# A minibinder against the helices and loop of a DUF4287 protein

How does a helical binder cover exposed tryptophans when charged side chains and an extended loop lie beside them? Aromatic rings offer nonpolar surface, but polar groups buried along with them need partners to replace water. That is the problem posed by this DUF4287 domain-containing protein from the Terrabacteria group. All structures here are modeled, so every effect on binding is a prediction, not a measurement.

Target sequence: MAKSKAGSRSIKEETVKAKTGKGWDEWFSILDQWDVKEQGHTKTAAYLRSQYALSPWWSQAVTARYEWEHGLKQAESD

Starting binder sequence: SKLKKWKALLKRLKKLGKKNEYVEIFATYLEELPEKKQEKLVPFLEKLIEKTKEYLAKIAAAKSKEEAEKEQDKLMDFFEKAMDALIASEEASQ

Modelled complex:
Amino acid sequence: MAKSKAGSRSIKEETVKAKTGKGWDEWFSILDQWDVKEQGHTKTAAYLRSQYALSPWWSQAVTARYEWEHGLKQAESD
Amino acid sequence: SKLKKWKALLKRLKKLGKKNEYVEIFATYLEELPEKKQEKLVPFLEKLIEKTKEYLAKIAAAKSKEEAEKEQDKLMDFFEKAMDALIASEEASQ
Repeated sequence: MAKSKAGSRSIKEETVKAKTGKGWDEWFSILDQWDVKEQGHTKTAAYLRSQYALSPWWSQAVTARYEWEHGLKQAESD
Repeated sequence: SKLKKWKALLKRLKKLGKKNEYVEIFATYLEELPEKKQEKLVPFLEKLIEKTKEYLAKIAAAKSKEEAEKEQDKLMDFFEKAMDALIASEEASQ
């Protein structure tokens, strides 16, 4: 199934790299090791803030994008 | 109650966010807040919705893709600053 919200995912690779120092692929590799599904949204965002010094906004943005791209948010809603 | 109002306002923000990744990010954060914090933040959410509607109206009125992208960038900047301030304030009060 095409992700119905994937078409609204507009934050570009160059934007996240400029703002955070890493692109989407690199953030996803980091979060693959974190086990976002088990930890949940809030602990994941806190992890990014504390261990990678991300701003509150970018911690939320990276977490949300990971969840949406990996089907975790749609499963949560469903 | 304040929690009932919060939930209604958050539902409004979520509807706005179905068309905008930045709005969806902010709404997700707000939904994950503890209920006691949600109750305290009703005025903040009211203001956030007003500003969000203003930015979305400018995006919808844009006459080119470049103009729409510029207005979207302004919305992102606003959300970055608003969320950073909110979270910093929450940490100071916890």

The 94-residue binder meets the target with helices 2 and 4. Each candidate mutates the baseline, the best design so far, and is compared with it. Target residues are labeled as such; all others are the binder's.

## The surface around target W57

The first candidate is I25L/D84F. I25 lies on helix 2 against target W57, Q60, A61 and W68, while D84 on helix 4 touches target P56. The result is a large predicted loss. No reliable bound arrangement emerges, so contacts cannot show which mutation is responsible.

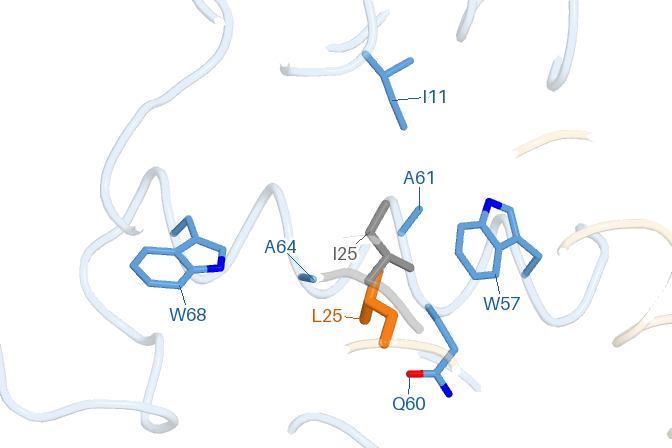
I25L beside target W57, Q60, A61 and W68, with the old side chain gray, the new one orange and the target blue. Throughout, dashed lines are the polar contacts of just the one model drawn; the text counts only contacts that most of the models share.

In F26M/E80L, both original residues touch target W57, and E80 on helix 4 also forms a salt bridge with target K19 and a hydrogen bond with target W58. The candidate is predicted to bind far more weakly. M26 only grazes the tryptophan, and L80 keeps the packing without the polar bonds, which may explain part of the loss.

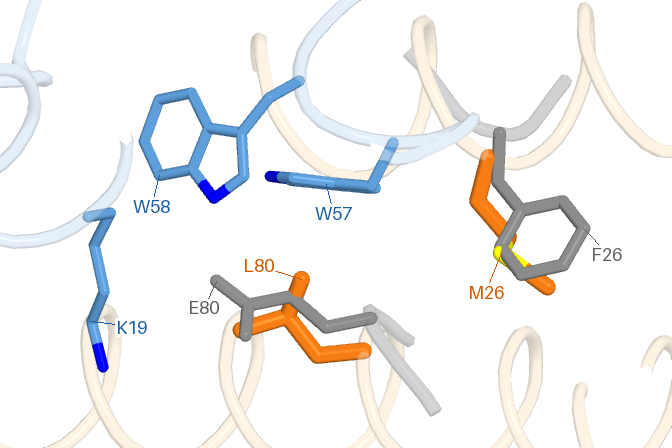
F26M/E80L near target K19, W57 and W58.

E32D/F79Y changes a helix 2 glutamate that touches target H41 and pairs with target K73, plus a phenylalanine against target W57. It ranks about the same, and the baseline stays. D32 keeps the salt bridge but leaves the histidine, while Y79 still meets the tryptophan. Preserving charge and ring seems sufficient here.

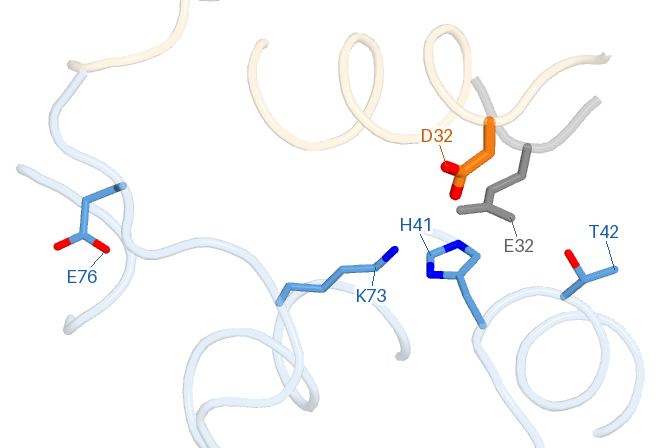
E32D near target H41 and K73.

F26L/E69K replaces the F26 ring on target W57 and a helix 4 glutamate that skims target K12. It ranks worse. Neither new residue holds a contact, and M76 leaves target W58, so thinner coverage of the tryptophans may contribute.

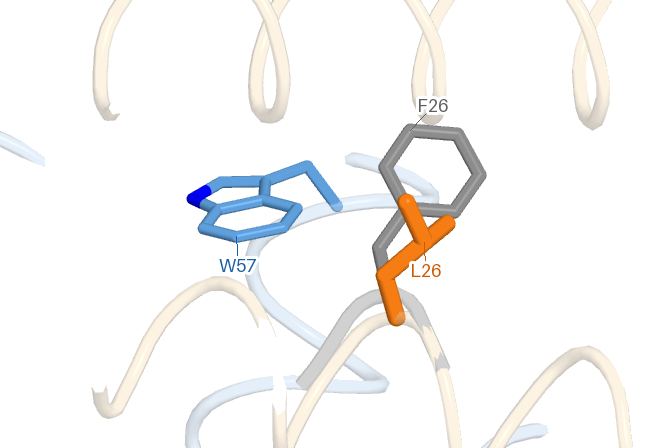
F26L beside target W57.

## The edges at target H41 and P56

T28I/I87T swaps two side chain types: T28 on helix 2 touches target H41, and I87 on helix 4 touches target P56. This brings a predicted gain and becomes the baseline. I28 reaches target W68 and K73 as well as H41, T87 stays on the proline, and E32 gains a hydrogen bond to target T42. Isoleucine's larger nonpolar surface plausibly helps, though neither mutation is tested alone.

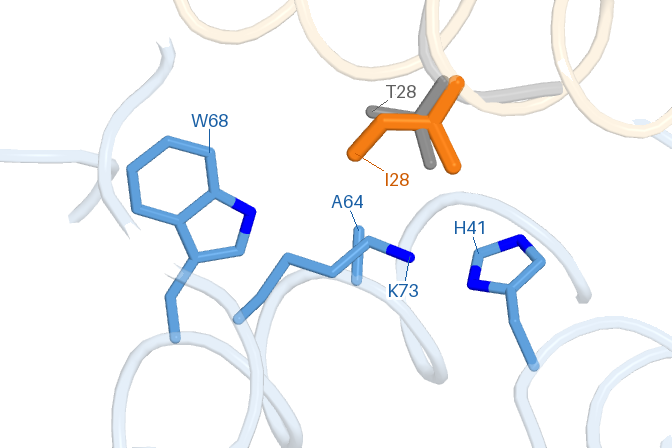
T28I among target H41, W68 and K73.

## Helix 4 and the target tryptophans

K14R/Q72M/E80W alters light contacts with target E76 and S10, respectively, along with E80, which touches target W57 and hydrogen-bonds to target W58. The predicted loss is large. R14 and M72 hold no contacts, while W80 lies against target P56 and W57. The binder shifts and M83 leaves both those residues, suggesting that the bulky ring is hard to accommodate.

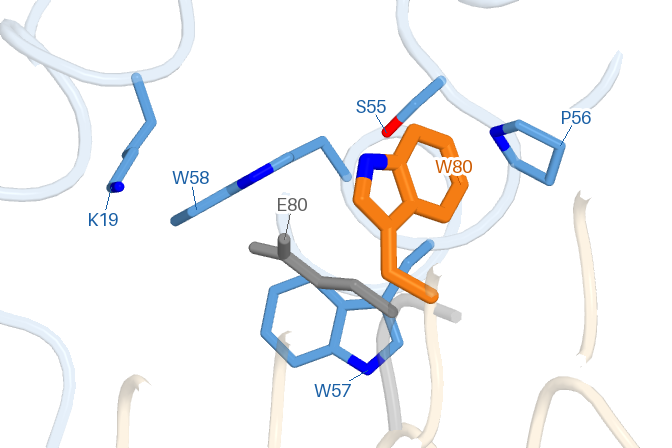
E80W near target P56, W57 and W58.

In E69D/M76E, E69 starts out paired with target K12, and M76 rests on target W57 and W58. The candidate is predicted to bind better and is carried forward. Neither new side chain has a stable target contact, and E80 loses its hydrogen bond, but D84 now touches target P56 and bonds to the backbone of target W57. Helix 4 may settle differently; the contacts do not clearly explain the gain.

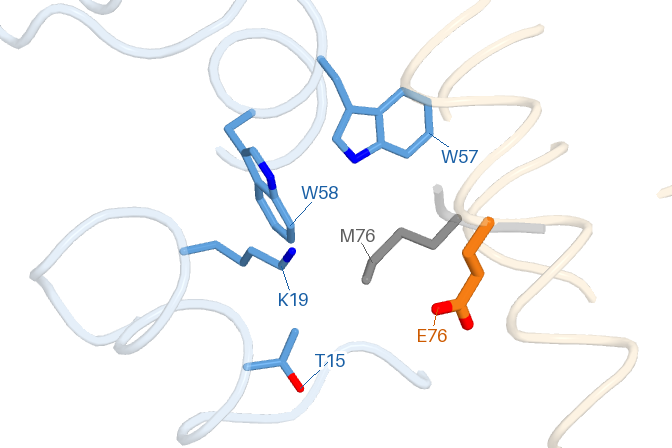
M76E near target K19, W57 and W58.

## Helix 2 and the target's N-terminal loop

E24A/I25T/E39A shrinks E24, which touches target W68; I25, which touches target W57, Q60, A61 and W68; and E39 on helix 3, which has no lasting contact. It is predicted to bind more tightly and becomes the baseline. A24 keeps its contact, T25 gives up only target W68, and A39 stays clear of the target. Binder K19 and E21 gain backbone hydrogen bonds with target R9, and N20 packs against that arginine. Smaller side chains may leave room for the target loop to approach.

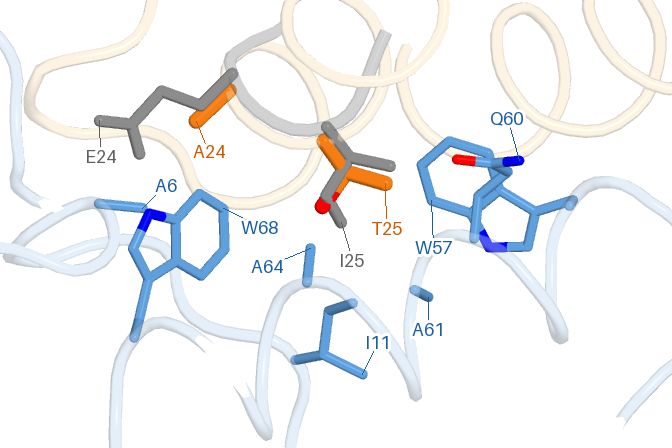
E24A/I25T near target I11, W57, Q60, A61 and W68.

E21V/F26L changes F26, now only brushing target W57, and the well-connected E21. This glutamate touches target A6, S10, I11 and W68, bonds to the backbone of target R9 and I11, and pairs with target R65. The candidate ranks far worse. L26 still brushes the tryptophan, but V21 merely rests on target R9 and W68. Losing the polar network is the likely cost.

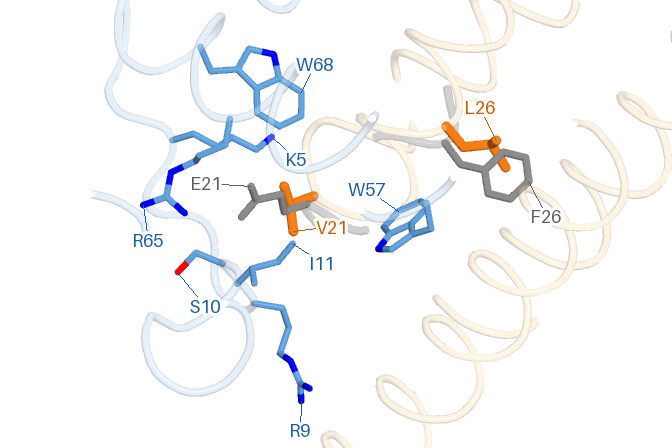
E21V/F26L near target R9, I11, W57, R65 and W68.

A68D/Q72Y acts on helix 4, where A68 grazes target R9 and Q72 lies against it. The candidate is predicted to bind worse. D68 finds no partner despite its complementary charge, Y72 keeps the contact, and N20 loses the arginine. The pair may disturb how that side chain sits.

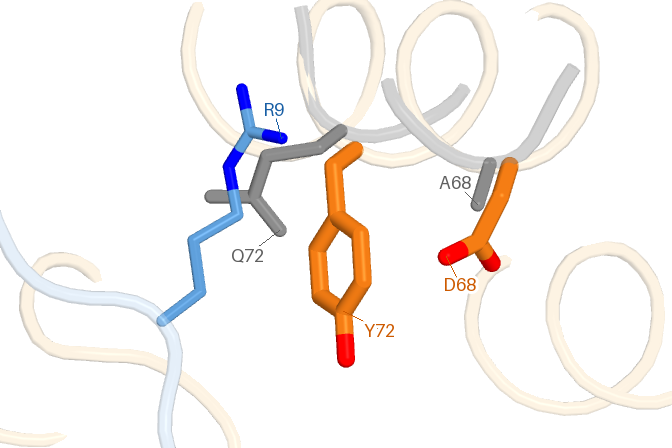
A68D/Q72Y beside target R9.

E21H/F26M/E32Y replaces the glutamate linking the target loop to target R65, the ring skimming target W57, and the glutamate at target H41 and K73. A large predicted loss follows. M26 packs against the tryptophan, and Y32 touches the histidine and hydrogen-bonds to the lysine. H21 keeps the backbone bond to target R9, but both glutamates' salt bridges are gone, which probably outweighs the added packing.

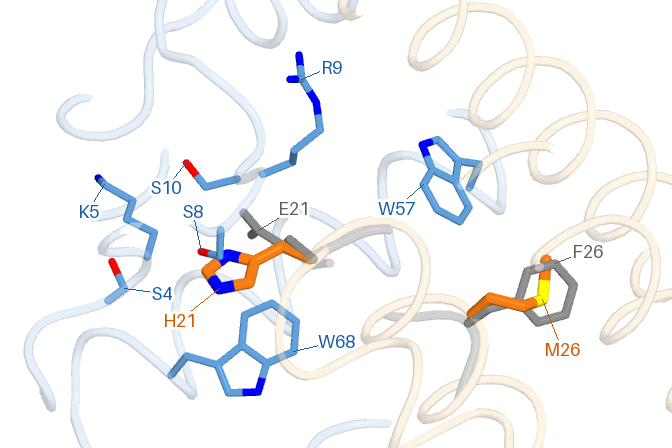
E21H/F26M near target R9, S10, W57 and W68.

In N20S/E91D, the loop residue N20 touches target R9 and shares a backbone bond with target A6, while E91 on helix 4 pairs with target R49. This ranks worse. D91 preserves its salt bridge, but S20 scarcely reaches the arginine, and the backbone bonds from positions 19 and 20 disappear. Asparagine may help align the two loops.

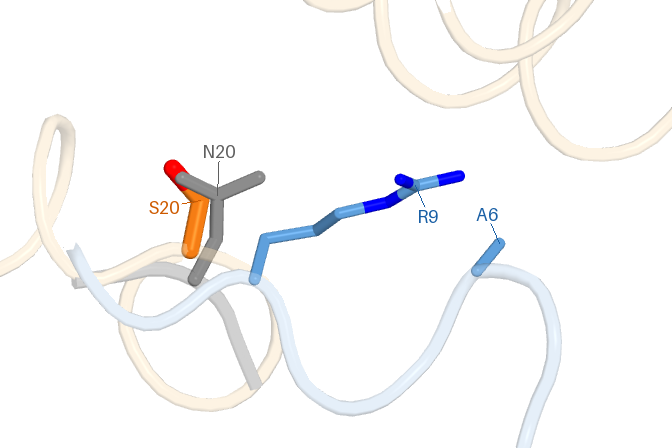
N20S beside target A6 and R9.

A24N/A68L enlarges alanines that touch target W68 and graze target R9, respectively. Predicted binding is weaker. N24 leaves the tryptophan, while L68 packs on the arginine, which loses a salt bridge that D69 makes in the baseline. The new nonpolar contact apparently does not repay these losses.

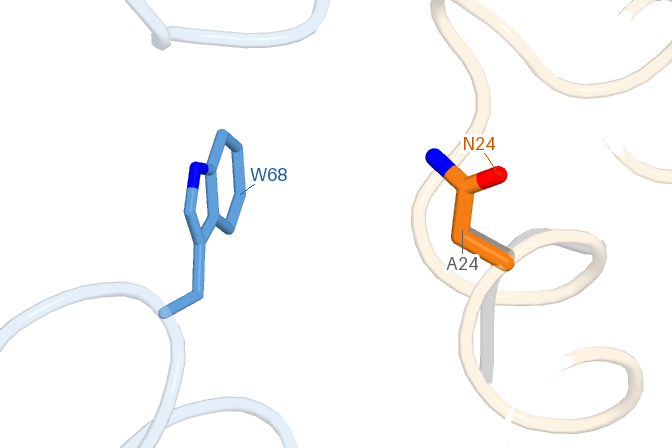
A24N beside target W68.

K14N/E21D shortens K14, on helix 1 against target E76, and E21, which bonds to target I11 and R65. The outcome is a predicted loss. N14 makes no stable contact. D21 keeps the backbone bond to target R9 and touches target S10 and W68, but loses the I11 and R65 bonds, suggesting that reach matters as well as charge.

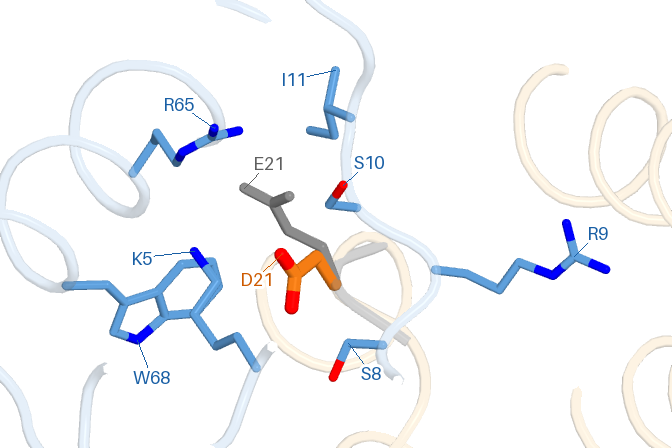
K14N/E21D at position 21, near target R9, I11, R65 and W68.

## The polar rim and aromatic neighbors

E32L/A68F/D84S changes E32 at target H41 and K73, A68 near target R9, and D84, which touches target P56 and bonds to the backbone of target W57. It is predicted to bind far worse. The binder shifts: L32 meets target A64, F68 has no partner and S84 hardly touches the proline. Removing polar anchors from both helices may let it slide.

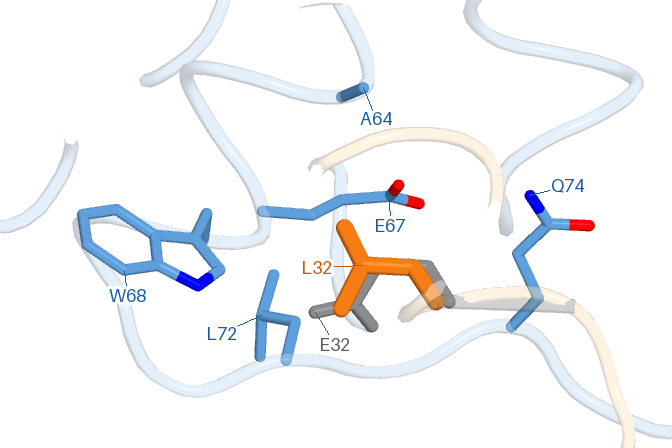
E32L near target A64, E67 and W68, with the old binder laid onto the new pose.

E21K/Y22F reverses the charge facing target R65 and removes the hydroxyl from Y22, which lies on target I11 and W57. It ranks far worse. F22 keeps both contacts, whereas K21 only touches target S10 and W68, without the salt bridge or loop bonds. Lysine is probably a poor match for a site offering arginine and backbone hydrogen-bond donors.

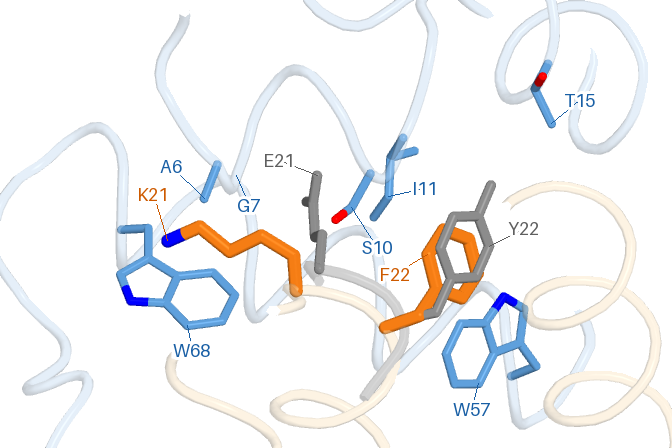
E21K/Y22F near target S10, I11, W57 and W68.

A24I/F26Y adds bulk where A24 meets target W68 and F26 skims target W57. The predicted loss is large. Both new residues pack on their tryptophans, and E80 pairs with target K19 again, but K14 and K18 leave target E76 and I28 leaves target K73. Extra bulk may push these neighboring contacts apart.

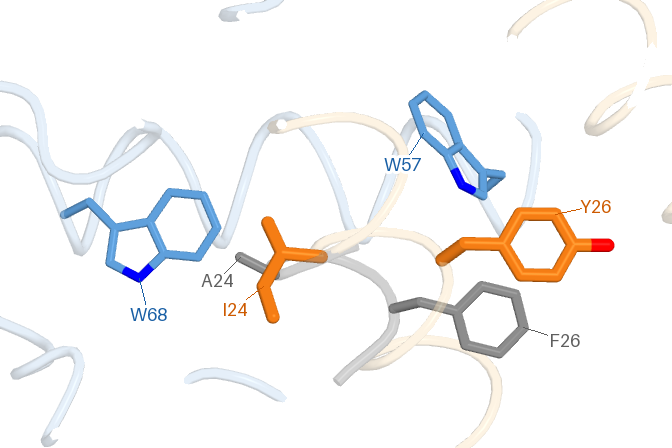
A24I/F26Y beside target W57 and W68.

A24T/E80Q alters the alanine on target W68 and the glutamate on target W57. It is predicted to bind more weakly. Q80 keeps its contact, but T24 does not, and I28 loses target W68 and K73. Crowding at position 24 is again plausible, though the lost charge could also matter.

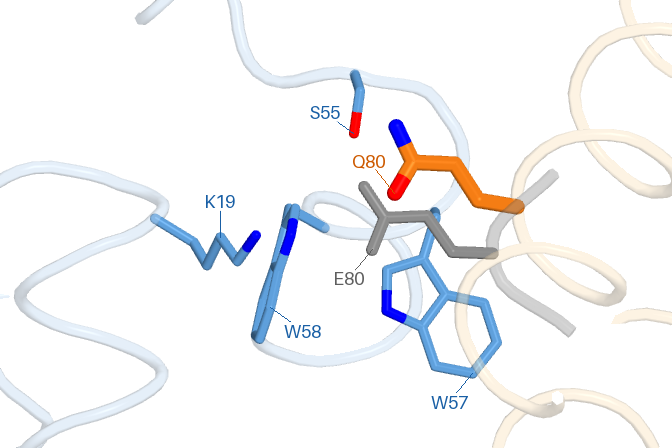
A24T/E80Q at position 80, near target K19, W57 and W58.

## What this target wants

The best design carries E24A/I25T/T28I/E39A/E69D/M76E/I87T. It ranks far better than the start, and its interface is predicted with confidence.

Final binder sequence: SKLKKWKALLKRLKKLGKKNEYVATFAIYLEELPEKKQAKLVPFLEKLIEKTKEYLAKIAAAKSKEEADKEQDKLEDFFEKAMDALTASEEASQ

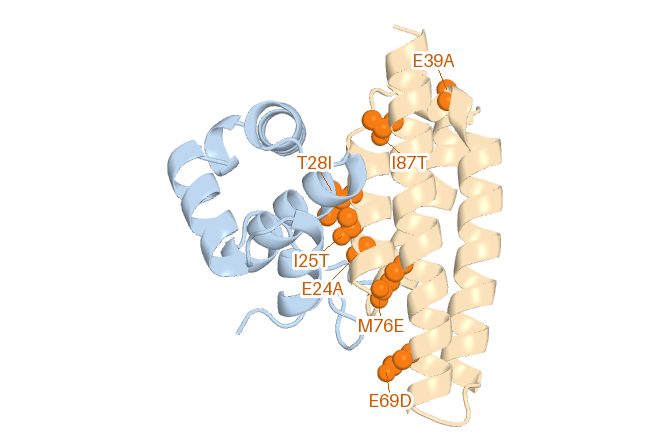
The final complex, with the target pale blue, the binder pale orange and side chains that differ from the start as orange spheres.

The predictions favor a close-fitting helix 2 held by polar anchors. The clearest is glutamate at 21, long enough to link the target's loop backbone with target R65; every candidate replacing it ranks worse. Beside it, N20 and the neighboring backbone engage the loop, while D69 and Q72 meet target R9.

Around the target tryptophans, the favored arrangement is aromatic Y22, small A24 and T25, and nonpolar I28 and M83. Along the rim, it has an acid at 32 for target K73, D84 for the target W57 backbone, and an acid at 91 for target R49.

The predictions disfavor stripping these anchors or adding bulk at 24 and 68. They also favor keeping F26 and E80, although their final contacts do not fully explain why. Since mutations always come in groups, each single-position preference remains an inference.